Designing an Antibody Against FAM102A-like

A lone aspartate was the only acidic residue at this site on the bilaterian protein FAM102A-like. It shared the surface with basic and aromatic side chains, mostly on strands, and a glycine-rich loop.

Target sequence: MKKKRFKFQVNFSLEELSSVPFVNGIIFSKVRLLDGGGFSDISTREEVNNHRVKWNTKFCFHCKMSANASTGILDPCMCRVSVRK

Starting antibody Fv: VH: EVQLQESGPSLVKPSQTLSLTCSVTGDSISNKYWSWIRKFPGNKLEYMGYIWYDDDTDYHPSLKSRISITRDTSKNQYYLQLNSVTTEDTATYYCASNYLRVWGAGTTVTVSS VL: DIVLTQSPATLSVTPGDSVSLSCRASQSINNNVHWYQQKSHESPRLLIKYAKTLQSGIPSRFSGSGSGTDFTLSINSVETEDFGMYFCQQFLTLLYTFGGGTKLEIK

Here is the predicted structure of the unmutated complex.
Amino acid sequence: MKKKRFKFQVNFSLEELSSVPFVNGIIFSKVRLLDGGGFSDISTREEVNNHRVKWNTKFCFHCKMSANASTGILDPCMCRVSVRK
Amino acid sequence: EVQLQESGPSLVKPSQTLSLTCSVTGDSISNKYWSWIRKFPGNKLEYMGYIWYDDDTDYHPSLKSRISITRDTSKNQYYLQLNSVTTEDTATYYCASNYLRVWGAGTTVTVSS
Amino acid sequence: DIVLTQSPATLSVTPGDSVSLSCRASQSINNNVHWYQQKSHESPRLLIKYAKTLQSGIPSRFSGSGSGTDFTLSINSVETEDFGMYFCQQFLTLLYTFGGGTKLEIK
């Protein structure tokens, strides 16, 4: 039993995207947890303004992560953010 | 697209065991957590518990002594077993995907003599 | 154990009225509240997620507000299709809990 699993609540804030290479359009983001429990959700669809998009969206989810019991170091857990039109 | 469907008996006698099956299509039960919920005749919802992809489970405190949630990944199904039922277990039973994103249509179970 | 208390239990209104439904948590749950609608013989339908984010495909007359312990679902100008049960749900803990529900019915 060298690994121990822990359940975490994750609060993920998707605030804004800056330096967008175009001046208009409507875009949203998809957030997907790749490990530890399978979460997926999308932000609101927001308009590009002054090369920025502001979503200010908070996602909450749970994930199960493994750690070395003696060191306490967590194994990597991947989350993907995709910006979509 | 993910779909869930409950199946099992619609009538169970008091003191017997209620056994329900949730069949999942459009996703694998090997990689999420899966839930059972019930709705009583008075329109009250109760979250009964879940099973994770590693068979870790947790249950509503009032049910812990008599509930079991299990799965069979080869059939892409997960199961509810509720022992020693009474008339107070009469409800519509739902299975649901993690975060309750997708619900089954529900199956009504009556506990009566 | 996190208890959600919904009020009122029943709300009788005429189409066109604007209404607010309350959900109060027994402890702070930040924004970890979803709101569901359930019509007769249907499964619950997600309306509002994370206390105030409108789910895709839900009419803009629905809105959510609140944080911490006190949450509100508002319907601006109720339509005939809006009658039914409304539930709040906490997801701060993995053993989710639901409010007792509010029945929205025609006057």

Numbering runs sequentially along each chain, not by an antibody convention. All structures and outcomes were computed, and none was checked by experiment. Each candidate was built on the best design so far, called the baseline.

1. The first candidate made light N30D/N32S in CDR-L1. Light N30 had no steady target contact, while light N32 hydrogen-bonded to target Q9 and rested against C60. Honestly, the mutant looked like an improvement in the prediction, and it became the baseline. Light D30 grazed target K58, and light S32 grazed target C60. An acid near a lysine may have helped, though neither edit was tested alone.

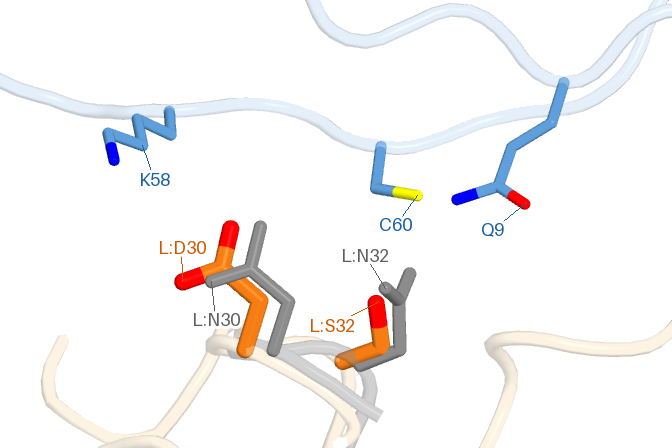
Light N30D/N32S near target Q9, K58 and C60, with old side chains gray, new ones orange and target residues blue. Here and below, any dashes link polar atoms that lie close in one sampled model; the discussion ignores those that don't recur across predictions.

2. Heavy Y99E came with light F91N. The CDR-H3 tyrosine lay against target F39 and F61 and hydrogen-bonded to the H62 backbone; the CDR-L3 phenylalanine touched target C60. On this prediction, the pair would weaken binding, so it was dropped. Light N91 bonded to the target C60 backbone, but heavy E99 kept only target F39. Losing target F61 and H62 may have outweighed the gain.

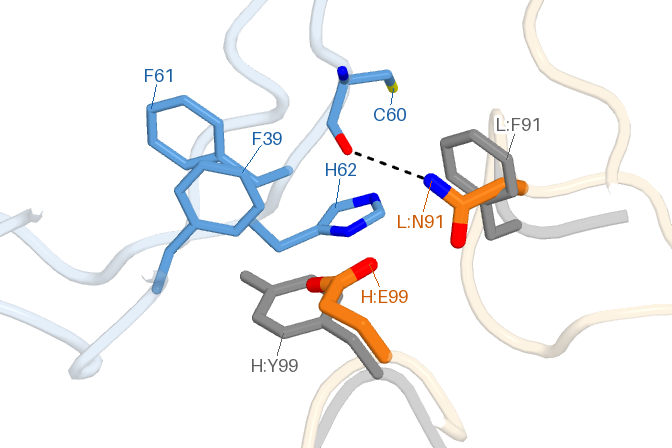
Heavy Y99E and light F91N near target F39, C60, F61 and H62.

3. Heavy K32Q/R101F changed a CDR-H1 lysine touching target G38 and a CDR-H3 arginine salt-bridged to target D41. For these edits, predicted binding worsened, and the baseline stood. Heavy Q32 preserved its contact, but heavy F101 only brushed target S40 and D41. The lost charge pair was the likelier cause.

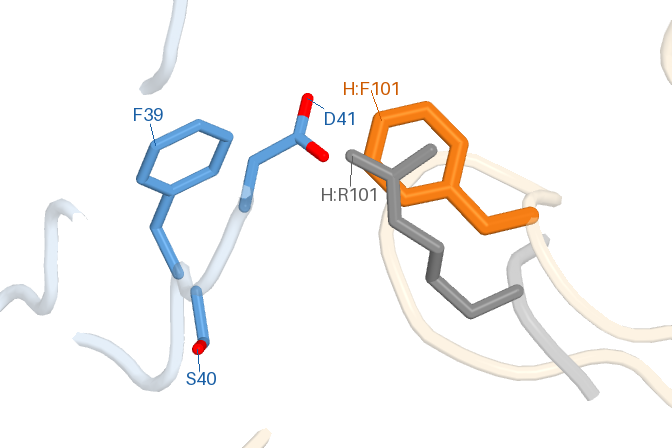
Heavy R101F near target F39, S40 and D41.

4. Heavy Y53E joined light Y50W/L94F. Heavy Y53 in CDR-H2 touched target G36, light Y50 in CDR-L2 hydrogen-bonded to target D41 and met F59, and light L94 in CDR-L3 met target K7 and H62. Frankly, the modelled mutant looked like a large step backward and was discarded. It could not be placed reliably on the target, so no contacts explained the result.

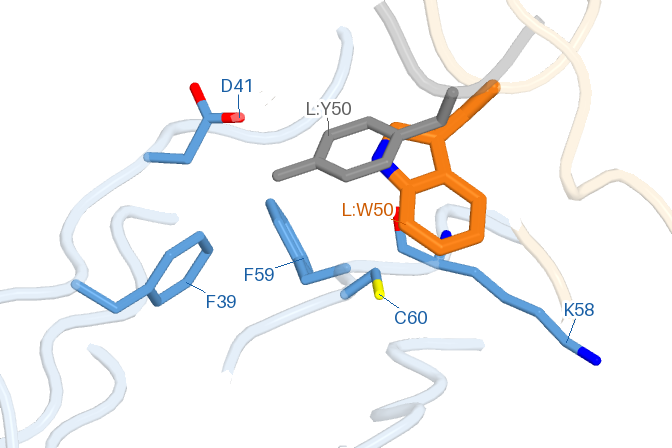
Light Y50W with target F39, D41, K58, F59 and C60.

5. Heavy R101Y and light L94T replaced the arginine paired with target D41 and the leucine against target K7 and H62. By this prediction, they would make binding far weaker, and neither was kept. No dependable binding arrangement emerged. Lost charge or reduced nonpolar surface could have been responsible.

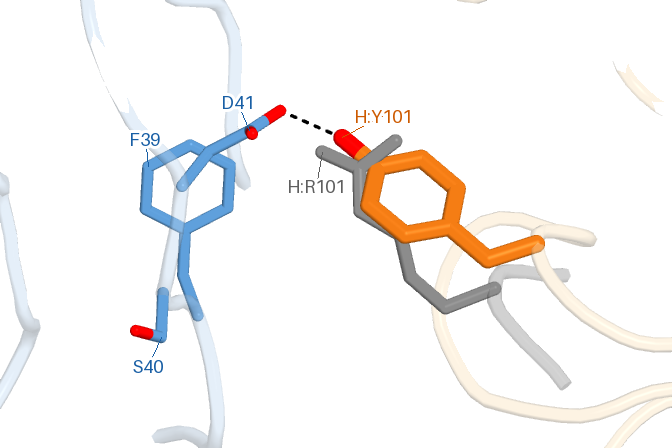
Heavy R101Y with target F39, S40 and D41.

6. Light N31D/K49L altered a CDR-L1 asparagine bonded to the target K58 backbone, and a framework lysine that salt-bridged target D41 and bonded to the I42 backbone. The computed consequence was much poorer binding, leaving the baseline unchanged. The complex was uncertain, but leucine cannot make the lysine's polar interactions, a plausible cost.

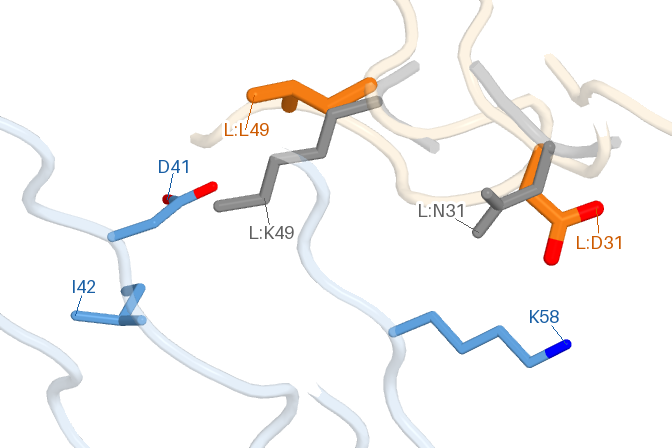
Light N31D/K49L with target D41, I42 and K58.

7. Heavy K32T/D56R accompanied light L94F. Heavy K32 touched target G38, heavy D56 in CDR-H2 salt-bridged target K7 and K64, and light L94 met target K7 and H62. This mutant looked like a major setback in the prediction and was set aside. Its placement was unreliable, though an arginine facing lysines suggested repulsion.

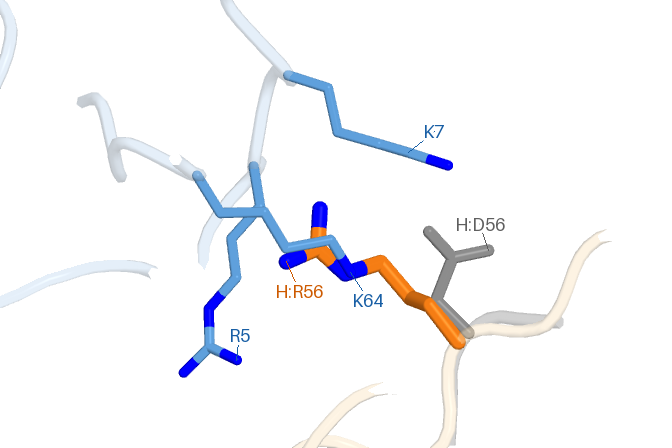
Heavy D56R, laid onto the baseline's pose, with target R5, K7 and K64.

8. Heavy Y99V/R101Q and light K49V replaced the tyrosine contacting target F39, F61 and H62, along with the basic partners of target D41. As modelled, they would weaken binding greatly, so the baseline remained. No trustworthy orientation was found. Leaving the aspartate without a countercharge may have contributed.

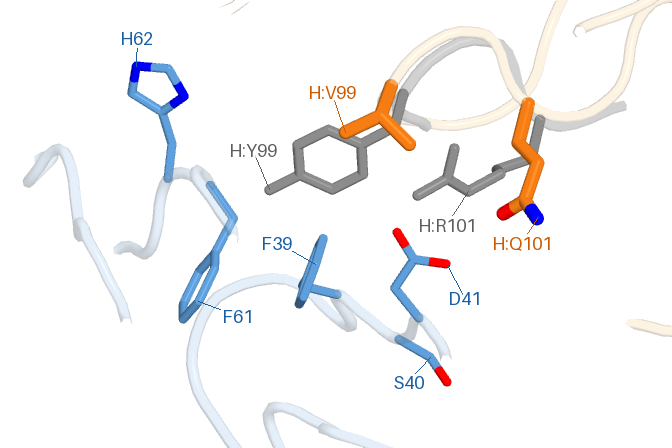
Heavy Y99V/R101Q, laid onto the baseline's pose, with target F39, S40, D41, F61 and H62.

9. Heavy Y33K, at a CDR-H1 position without steady target contact, was paired with light F91N, which removed the ring against target C60. Here predicted binding improved, and both edits were carried forward. Light N91 again hydrogen-bonded to the target C60 backbone, while heavy K33 found no lasting partner. Heavy W52 gained target H62 and heavy Y53 gained target K64, although heavy D54 lost its bridge to that lysine and light Y50 lost target D41. An amide may suit the exposed strand backbone, but the same edit appeared in candidate 2, so it did not ensure a gain.

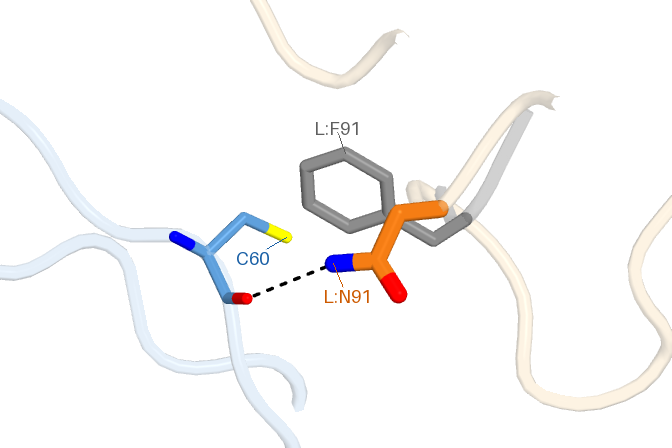
Light F91N near target C60.

10. Heavy W34Q/Y99E came with light Q55E. Only heavy Y99 had steady contacts, with target F39, F61 and H62; the others sat in CDR-H1 and CDR-L2. Honestly, the modelled mutant looked like a step forward, and it became the baseline. Unlike in candidate 2, heavy E99 kept the tyrosine's contacts, suggesting that its fit depended on its surroundings. Heavy K33 formed a backbone-to-backbone bond with target G37, and heavy D54 regained target K64. These gains perhaps offset placing light E55 near the like charge of target D41.

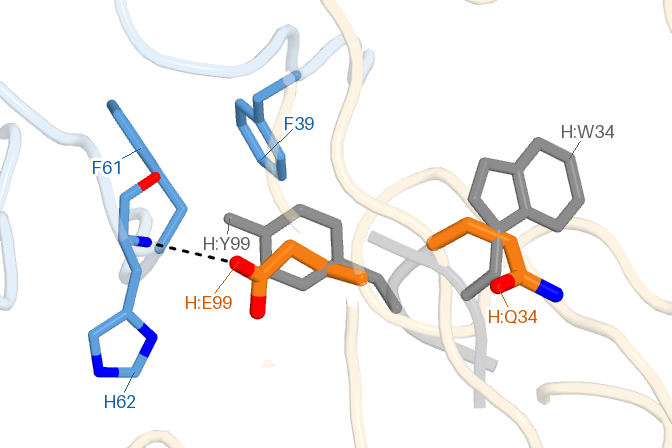
Heavy W34Q/Y99E with target F39, F61 and H62.

11. Heavy Q34W/E99T restored the noncontacting tryptophan and shortened the side chain meeting target F39, F61 and H62. On this prediction, binding would be weaker, and the edits were rejected. Heavy T99 reached only target F39, and the recent gains at target G37 and K64 disappeared. Threonine may have been too short, or the tryptophan may have shifted the loops.

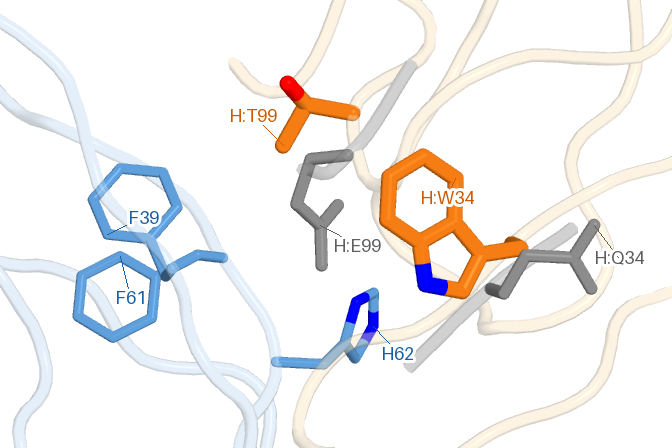
Heavy Q34W/E99T with target F39, F61 and H62.

12. Heavy Y50L/D54G changed a CDR-H2 tyrosine hydrogen-bonded to target K7 and an aspartate salt-bridged to target R5 and K64. For this pair, expected binding fell sharply, and the baseline held. Heavy L50 lost steady contact, heavy G54 merely skimmed target K64, and the antibody shifted. Removing polar partners probably loosened its hold on the basic patch.

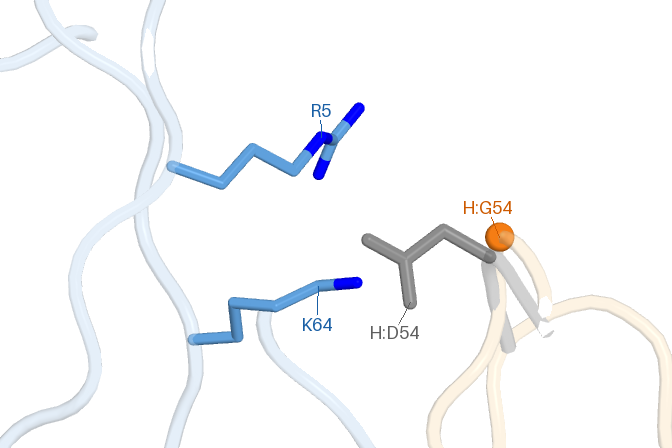
Heavy D54G near target R5 and K64.

13. Light K49G/Y50H/L94Y edited the lysine at target D41 and I42, the tyrosine at target D41, F59 and C60, and the leucine at target K7 and H62. The mutant looked like a long step backward in the prediction and was not kept. Light H50 still bonded to target D41, but light G49 had no steady contact and light Y94 retained only target H62. The missing lysine was a reasonable suspect, though not isolated.

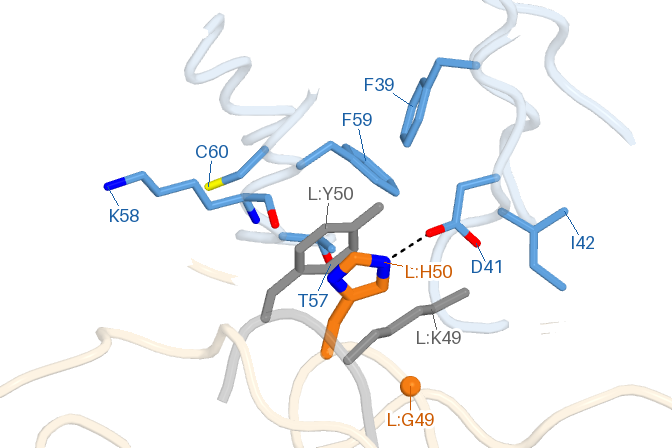
Light K49G/Y50H near target F39, D41, I42, T57, K58, F59 and C60.

14. Heavy K32I joined light K49H/T93S. Heavy K32 grazed target G37 and G38, light T93 grazed target H62, and light K49 held target D41 and I42. As computed, these edits would make binding much weaker, so they were dropped. The glancing contacts persisted, but light H49 lay against target F59 instead, and light-chain bonds to target K58 vanished. Histidine, shorter and mostly neutral, probably could not replace lysine.

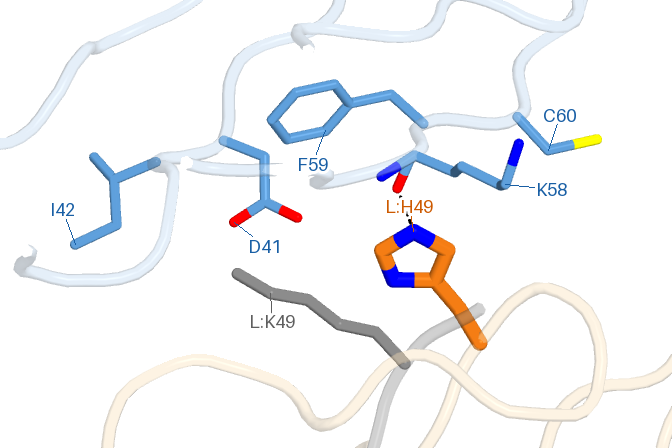
Light K49H near target D41, I42, K58, F59 and C60.

15. Light Y50E/T93I replaced the tyrosine spanning target D41, F59 and C60 and the threonine brushing target H62. The predicted consequence was far worse binding, and the baseline stayed. The complex could not be modelled with confidence. Trading a ring for an acid beside target D41 may have combined lost packing with repulsion.

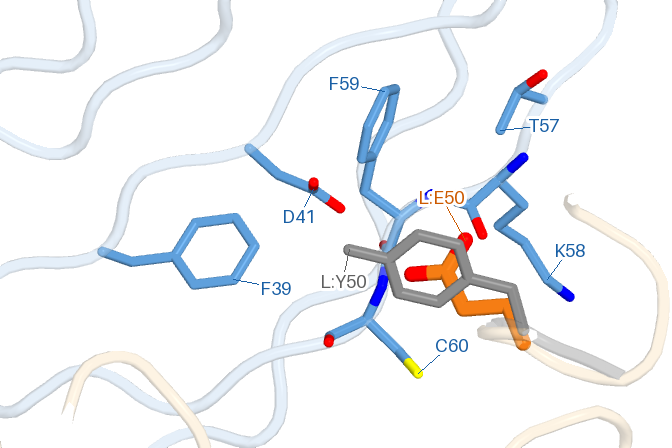
Light Y50E, laid onto the baseline's pose, with target F39, D41, T57, K58, F59 and C60.

16. Heavy Y53D/E99I changed the tyrosine against target G36, G37 and K64 and the glutamate at target F39, F61 and H62. Frankly, the modelled mutant looked much worse and was discarded. Heavy D53 traded its contacts for a salt bridge to target R5, while heavy I99 kept only target F39. The new charge pair apparently could not repay the lost packing and backbone bonds.

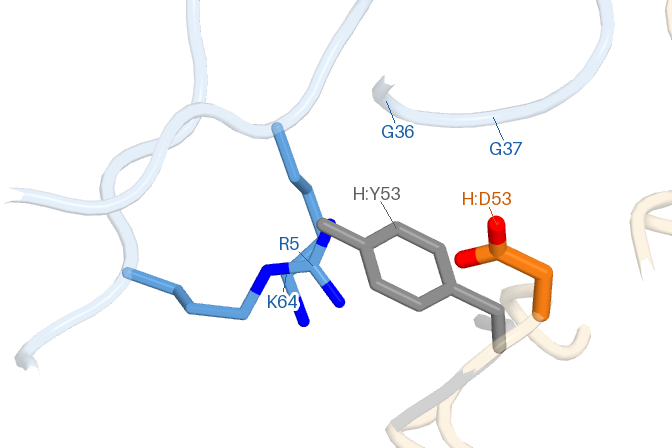
Heavy Y53D near target R5, G36, G37 and K64.

Candidate 10 was the best overall, with a confidently modelled interface and far better predicted binding than the start. It carried heavy Y33K/W34Q/Y99E and light N30D/N32S/Q55E/F91N.

Final design: VH: EVQLQESGPSLVKPSQTLSLTCSVTGDSISNKKQSWIRKFPGNKLEYMGYIWYDDDTDYHPSLKSRISITRDTSKNQYYLQLNSVTTEDTATYYCASNELRVWGAGTTVTVSS VL: DIVLTQSPATLSVTPGDSVSLSCRASQSIDNSVHWYQQKSHESPRLLIKYAKTLESGIPSRFSGSGSGTDFTLSINSVETEDFGMYFCQQNLTLLYTFGGGTKLEIK

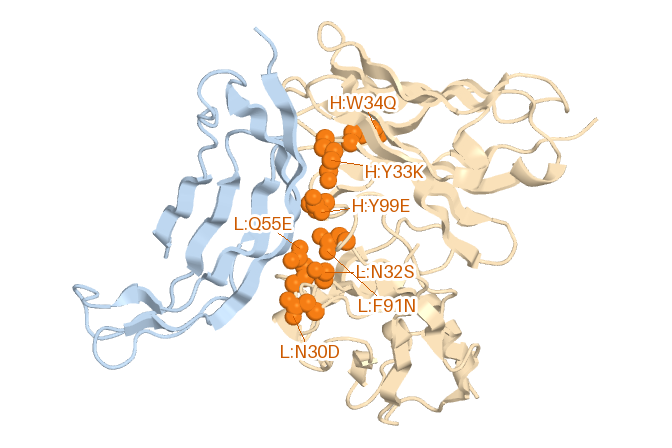
The final complex, with the target pale blue, the binder pale orange and side chains that differ from the start as orange spheres.

Because edits always came in groups, preferences at single positions remained inferences. The predictions favored matching charge locally: long basic side chains at heavy 101 and light 49 for target D41, and acids at heavy 54 and 56 for target R5, K7 and K64, supported by a hydrogen bond from heavy Y50. An acid at light 30 likewise suited target K58.

They also favored keeping aromatics at heavy 52 and 53 against the target's glycine loop and K64, tyrosine at light 50 against target F59, and leucine at light 94. Backbone bonds completed the interface, with light N91 reaching target C60, and tyrosine or, in the final setting, glutamate at heavy 99 reaching target H62 while covering F39 and F61. The predictions disfavored designs that removed the basic partners of target D41, removed or reversed the contacting CDR-H2 acids, put acids in place of heavy Y53 or light Y50, or placed short, branched side chains at heavy 99.